Client: What is the target, and where does the binder sit?

Consultant: It is an SMI1/KNR4 family protein from Wohlfahrtiimonas chitiniclastica. The site spans strands, loops and the end of a helix, mixing acidic and aromatic side chains with exposed backbone. An 87-residue minibinder meets it with helices 1 and 3. All structures here are models, and binding effects are predicted from them, not measured.

Client: The target sequence is: MDKLLKIIKDNDAVIRPASELELEIEMFRKDLGINFSGEYEKYLSNLGSVRFGSCETYGFDVNEGSFLKLLNLYRDLSNHEEYPHSAVPLMKFDDDSYYLYDNHSEMILEWFTYEGGVASTLHEDIEEFIIKNLFNQKID

The starting binder is: MRERIHEAKEEVHAQLRELTRKVQLGQGDPAELLRKLEERYPQFVERFQALYEAAETDADRAAVAKVWRGVAHRMGRIREMIEARLQ

Predicted structure:
Amino acid sequence: MDKLLKIIKDNDAVIRPASELELEIEMFRKDLGINFSGEYEKYLSNLGSVRFGSCETYGFDVNEGSFLKLLNLYRDLSNHEEYPHSAVPLMKFDDDSYYLYDNHSEMILEWFTYEGGVASTLHEDIEEFIIKNLFNQKID
Amino acid sequence: MRERIHEAKEEVHAQLRELTRKVQLGQGDPAELLRKLEERYPQFVERFQALYEAAETDADRAAVAKVWRGVAHRMGRIREMIEARLQ
Repeated sequence: MDKLLKIIKDNDAVIRPASELELEIEMFRKDLGINFSGEYEKYLSNLGSVRFGSCETYGFDVNEGSFLKLLNLYRDLSNHEEYPHSAVPLMKFDDDSYYLYDNHSEMILEWFTYEGGVASTLHEDIEEFIIKNLFNQKID
Repeated sequence: MRERIHEAKEEVHAQLRELTRKVQLGQGDPAELLRKLEERYPQFVERFQALYEAAETDADRAAVAKVWRGVAHRMGRIREMIEARLQ
């Protein structure tokens, strides 16, 4: 995480780390059957969400509106027939196009509302994804 | 066959993802990006047509057609993004 935090600072990107996640984690587990991976919980606690320029990752912030936005988005997207149900939205990149984080596989998925199922899999973790896709920088 | 279809889907979407990233980050000349997209289009058509013709079952042919429809739709979206920057 140290490399990503330096990039965030150097670019004056905005983060909103979540300080208390227990209720939100329980709501996803109890109401939706989703168990967050350790990686996703670390993302939420250290970053919460990342905004840079016109791009923003989804997550929890200190503001109740942002949590309800993620929950409502998950509910809307997961109604599609072939949605990978262990995955949560991570970033929208077009009107009908999303990167999802799959808590089961711990990988980033490209998913489109118009395509039957996952379009492709990025073999990247959350840190690698954000560095490459939000900040357009190389890993290592 | 299904592994070949999956491989093509992954490879083509990876190429389209790189182009999408450049457009959205404001990188590169939009006219050059549009030219690249137009060069890729017939290559992808040929690739998926070859898969369609090689398929031995109706189920495999339907799978190829489904993947192609998604790819074609994505290319149309990318073209729209590029054209918006040209105007």

Each step changes the best binder so far, the parent sequence. Binder E10 rests on target S120 and hydrogen-bonds to the T121 backbone, while binder K66 salt-bridges to target E82. Should E10A with K66E be considered a gain-of-binding variant?

Consultant: No, it loses much of its predicted binding, and no reliable pose emerges. Alanine cannot make that hydrogen bond, and glutamate may repel E82. Either could be responsible.

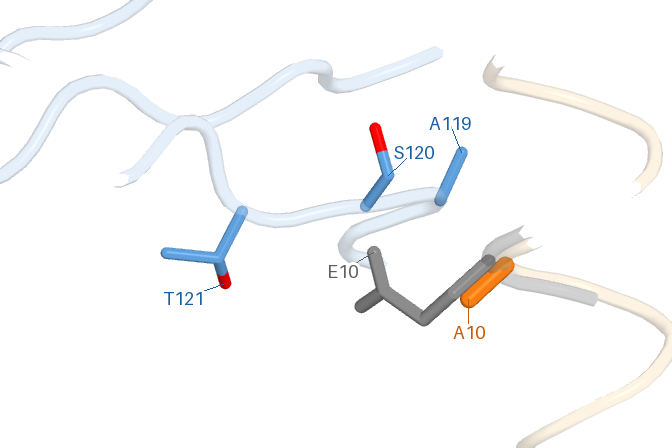
E10A beside target A119, S120 and T121, with the old side chain gray, the new one orange and target residues blue. These views use one predicted model apiece and draw its polar contacts as dashes; only those that persist from model to model count as bonds in the text.

Client: Binder R17 lies against target E110 and L122, salt-bridging to E110 and hydrogen-bonding to S120. Suppose I claim R17M binds better. Do you agree?

Consultant: I disagree; it is predicted to bind far worse. The binder's placement becomes uncertain. Methionine is long but uncharged, so the polar contacts probably matter.

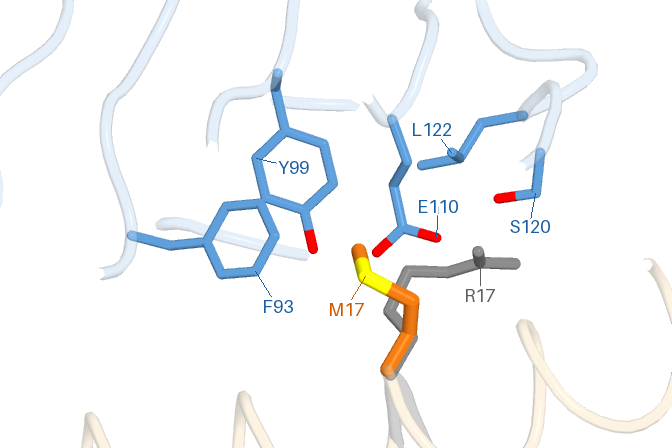
R17M laid onto the earlier design's pose, with target F93, Y99, E110, S120 and L122.

Client: Binder A59, in helix 3, has no steady target contact. Would A59E raise or lower binding?

Consultant: Neither; predicted binding is about the same. The glutamate finds no lasting partner either, which likely explains it. The parent sequence stays.

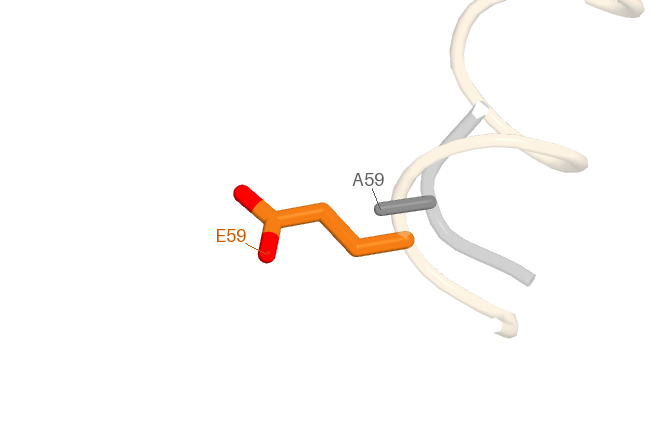
A59E, with no target residue near enough to draw.

Client: Binder K9 hydrogen-bonds to the backbone of target V118, and binder R77 salt-bridges to target D94. Does K9A with R77Q leave binding unchanged?

Consultant: No, predicted binding drops sharply, without a dependable pose. Alanine lacks the donor group and glutamine the charge, but their effects cannot be separated.

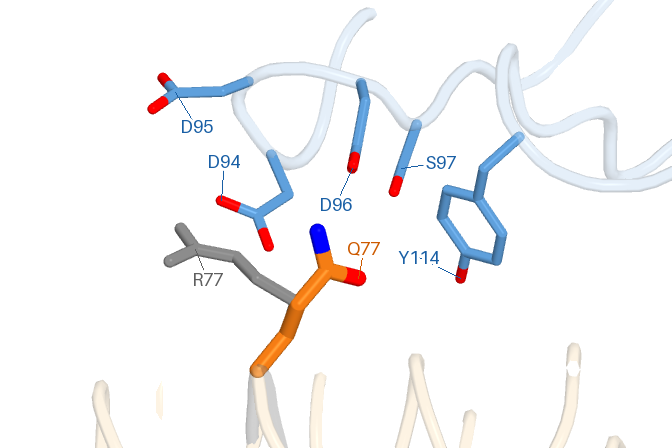
R77Q laid onto the earlier design's pose, with target D94, D95, D96, S97 and Y114.

Client: Binder L25 touches target N136, while binder V45, in helix 2, has no regular target partner. Is L25F with V45A a gain-of-binding variant?

Consultant: Yes, it gains predicted binding and becomes the parent sequence. F25 covers target N133 as well as N136, A45 stays uninvolved, and binder T20 loses contact with target F93. The broader ring plausibly helps, though neither change is isolated.

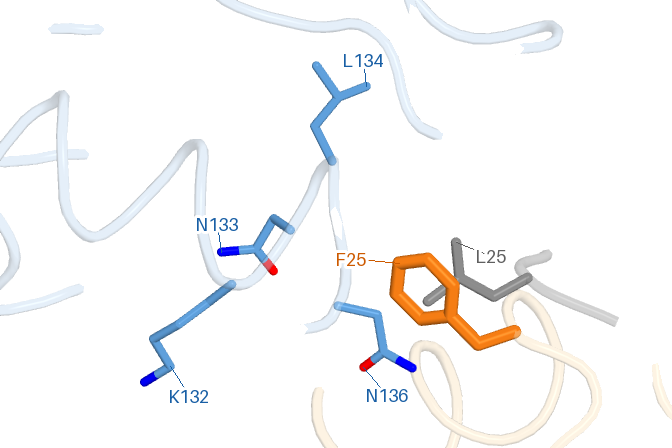
L25F with target K132, N133, L134 and N136.

Client: Binder E10 holds target S120 and T121; binder R74 salt-bridges to target E110 and leans on F112. Would you agree that E10G with R74K binds better?

Consultant: No, it is modelled as far worse. G10 disengages, K74 keeps only F112, and binder R17 stops packing against E110. Losses at either position could account for it.

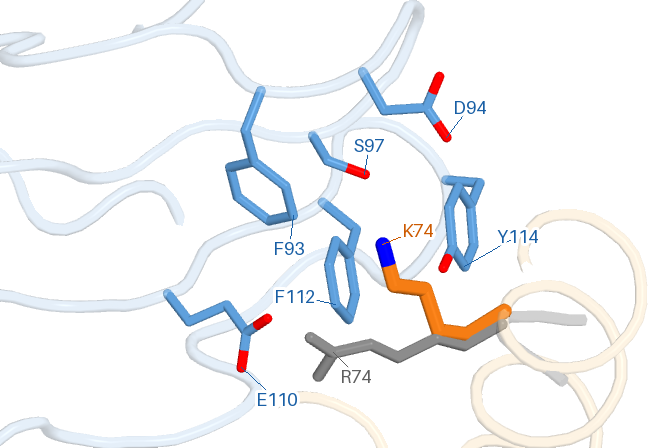
R74K with target F93, D94, S97, E110, F112 and Y114.

Client: Starting from those same E10 and R74 contacts, would E10A with R74K raise or lower binding?

Consultant: Lower it greatly, by prediction, with no trustworthy pose. Alanine suits helices better than glycine, so helix flexibility alone seems unlikely to explain both results.

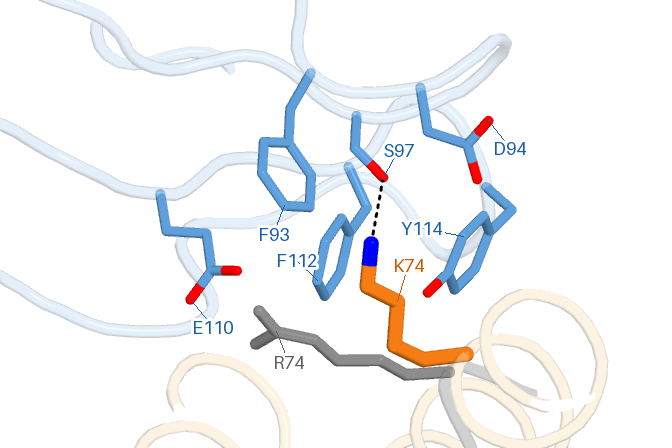
R74K, here paired with E10A, near target F93, E110 and F112.

Client: Binder R77 pairs with target D94. Does R77N leave binding unchanged?

Consultant: No, predicted binding goes up, and R77N joins the parent sequence. N77 hydrogen-bonds to target D96 instead. A short amide may fit this acidic stretch better, and the salt bridge appears dispensable.

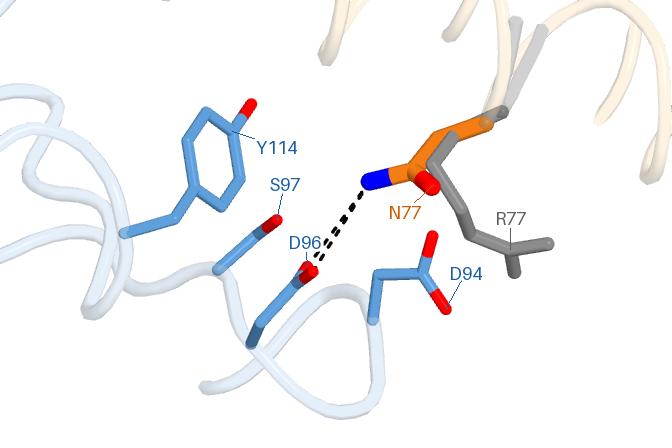
R77N with target D94, D96, S97 and Y114.

Client: Binder R21 now only grazes target K132, N133 and N136. Should R21H count as a gain?

Consultant: No, it is predicted to be neutral and is not kept. H21 hydrogen-bonds to N136, perhaps gaining little because water offers similar bonds.

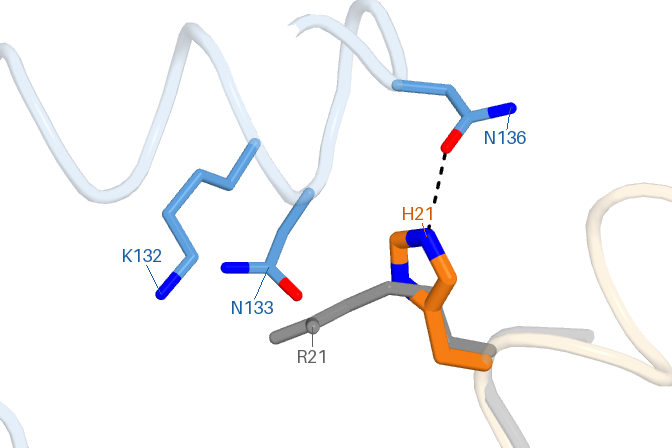
R21H with target K132, N133 and N136.

Client: Binder E10 still meets target S120 and the T121 backbone. I claim E10R binds better. Agree or disagree?

Consultant: Disagree; computed binding is far worse. R10 makes no stable contact, and binder H13 loses its packing against S120. Glutamate presumably accepts a bond from the backbone NH, which arginine's side chain cannot do.

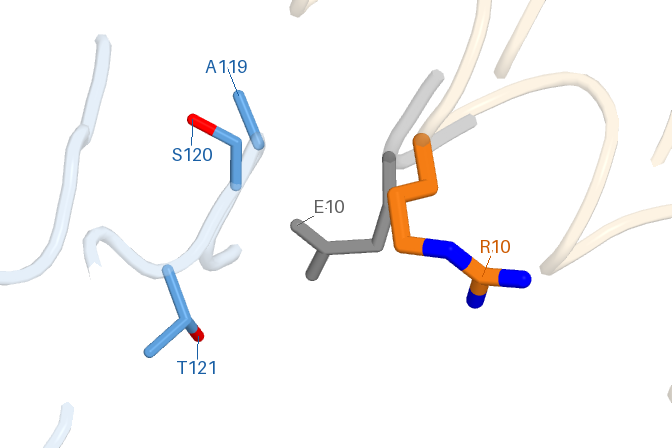
E10R with target A119, S120 and T121.

Client: Binder R21 brushes target K132, N133 and N136, and binder Q24 hydrogen-bonds to the backbone of target F93. Would R21H with Q24R raise or lower binding?

Consultant: It is expected to raise it, and both enter the parent sequence. H21 bonds to N136, while R24 lies against F93 and hydrogen-bonds to the N133 backbone. Since R21H alone is neutral, arginine's longer reach probably supplies the gain, possibly with help from H21.

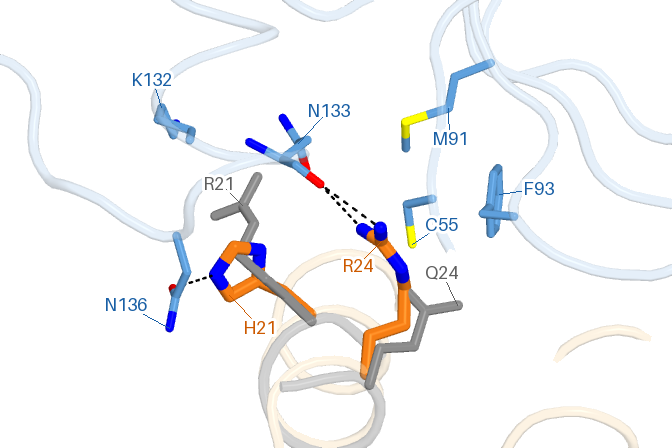
R21H and Q24R with target C55, M91, F93, K132, N133 and N136.

Client: Binder T20 touches target F93 again in this parent sequence, and binder E10 retains target S120 and T121. Does E10R with T20R leave binding unchanged?

Consultant: No, predicted binding falls steeply. R10 only skims target A119. R20 packs against F93, bonds to its backbone and salt-bridges to target D94. Binder H13 and H73 gain contacts with target F112 and D96 respectively, while binder R24 and F25 lose target F93 and L134. The additions apparently cannot offset losing E10.

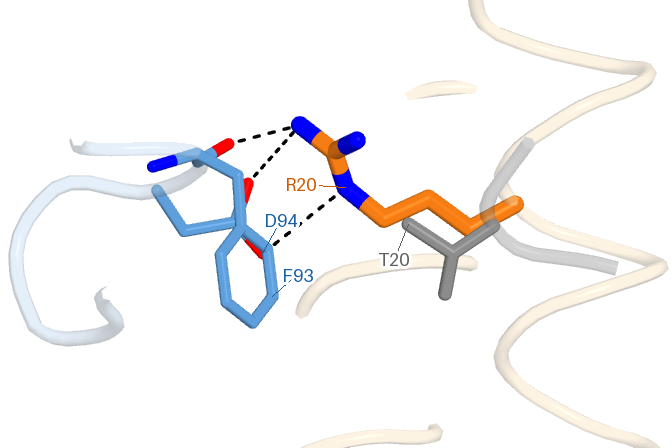
T20R with target F93 and D94.

Client: Binder R17 spans target E110, S120 and L122. Is R17N a gain-of-binding variant?

Consultant: No, the predicted loss is large. N17 hydrogen-bonds to E110 and binder H13 picks up target F112, but position 17 loses the salt bridge, S120 and L122. Together with R17M, this suggests a need for both reach and charge.

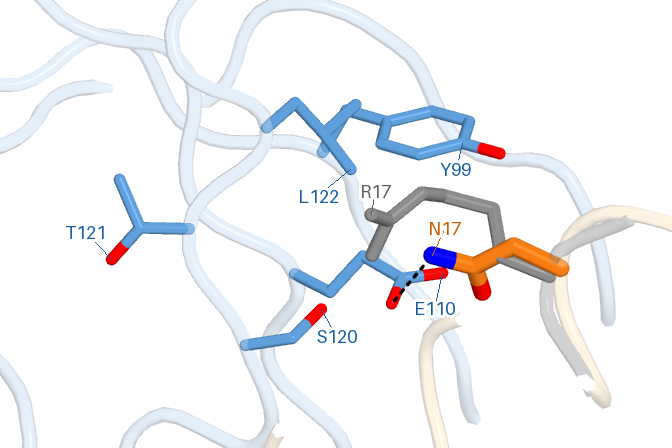
R17N with target Y99, E110, S120, T121 and L122.

Client: Binder K9 bonds to the target V118 backbone and rests on A119; binder K66 pairs with target E82. Do you agree that K9Y with K66G binds better?

Consultant: I disagree; it is predicted far worse, with no clear placement. Both lysines' amino groups go, and glycine may loosen helix 3, so the cause is unresolved.

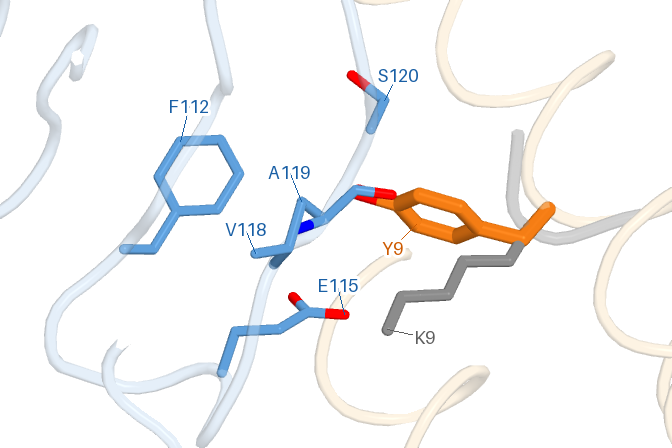
K9Y laid onto the earlier design's pose, with target F112, E115, V118, A119 and S120.

Client: Binder F25 covers target N133, L134 and N136, while binder G70 just reaches target Y114 and E115. Would F25Y with G70D raise or lower binding?

Consultant: The prediction is much lower. Y25 keeps N136 and bonds to the N133 backbone but loses L134. Binder R24 switches its backbone bond from N133 to F93, and binder N77 releases target D96. D70 sits near the similarly charged E115, so repulsion may compound the rearrangement.

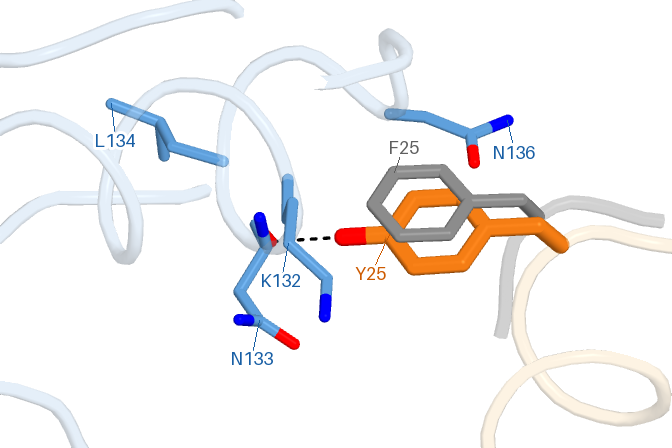
F25Y with target K132, N133, L134 and N136.

Client: Binder H73 sits against target Y114, and binder E10 against target S120 and T121. Does E10V with H73Y leave binding unchanged?

Consultant: No, modelled binding goes far down. Y73 keeps Y114, but V10 has no lasting contact and binder N77 loses target D96. Losing E10 is the likelier cause, though H73Y is not tested alone.

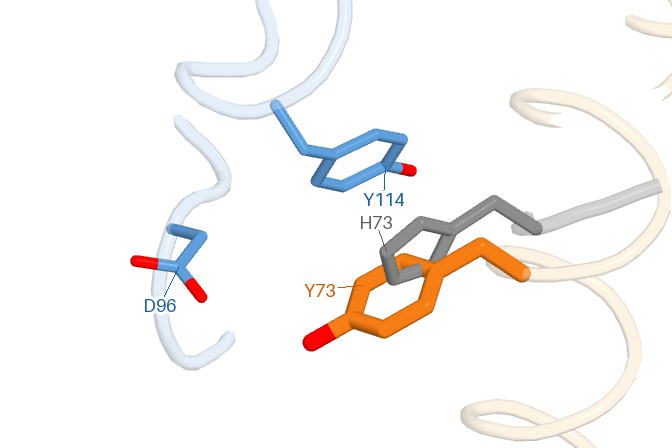
H73Y with target D96 and Y114.

Client: Binder F25 lies across target N133, L134 and N136. Should F25H be considered a gain?

Consultant: No, it loses predicted binding. Like tyrosine, histidine keeps N136 and bonds to the N133 backbone but gives up L134. Nonpolar packing seems worth more here than that bond.

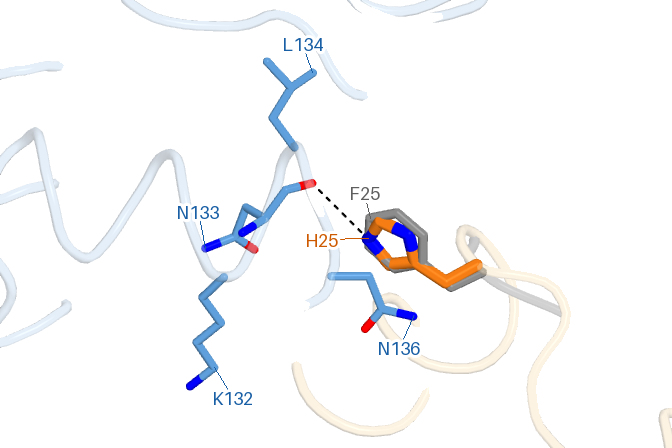
F25H with target K132, N133, L134 and N136.

Client: Which design is best overall?

Consultant: The one carrying R21H, Q24R, L25F, V45A and R77N. It is predicted to bind far better than the start, with a confidently modelled interface. Its sequence is: MRERIHEAKEEVHAQLRELTHKVRFGQGDPAELLRKLEERYPQFAERFQALYEAAETDADRAAVAKVWRGVAHRMGNIREMIEARLQ

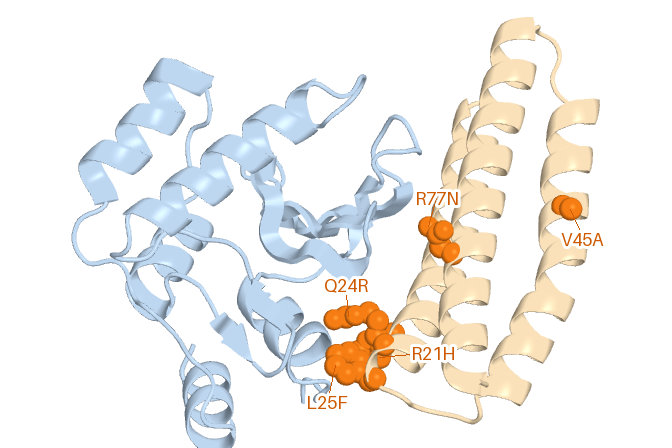
The final complex, target pale blue and binder pale orange, with side chains that differ from the start as orange spheres.

Client: So what does this target want from a binder?

Consultant: The predictions favor two anchors on helix 1: glutamate at 10, bonding to the target T121 backbone, and arginine at 17, reaching target E110, S120 and L122. Further along, they favor arginine at 24 between target F93 and N133, and a nonpolar aromatic ring at 25 against N133, L134 and N136. Histidine is acceptable at 21. On helix 3, they prefer a short amide at 77 facing target D96.

Binder K9, K66 and R74 look worth keeping for their bonds to target V118, E82 and E110, although they are only changed in pairs with other residues. The predictions argue against replacing either anchor, putting a polar ring at 25 and, less certainly, bringing acidic side chains near target E82 or E115.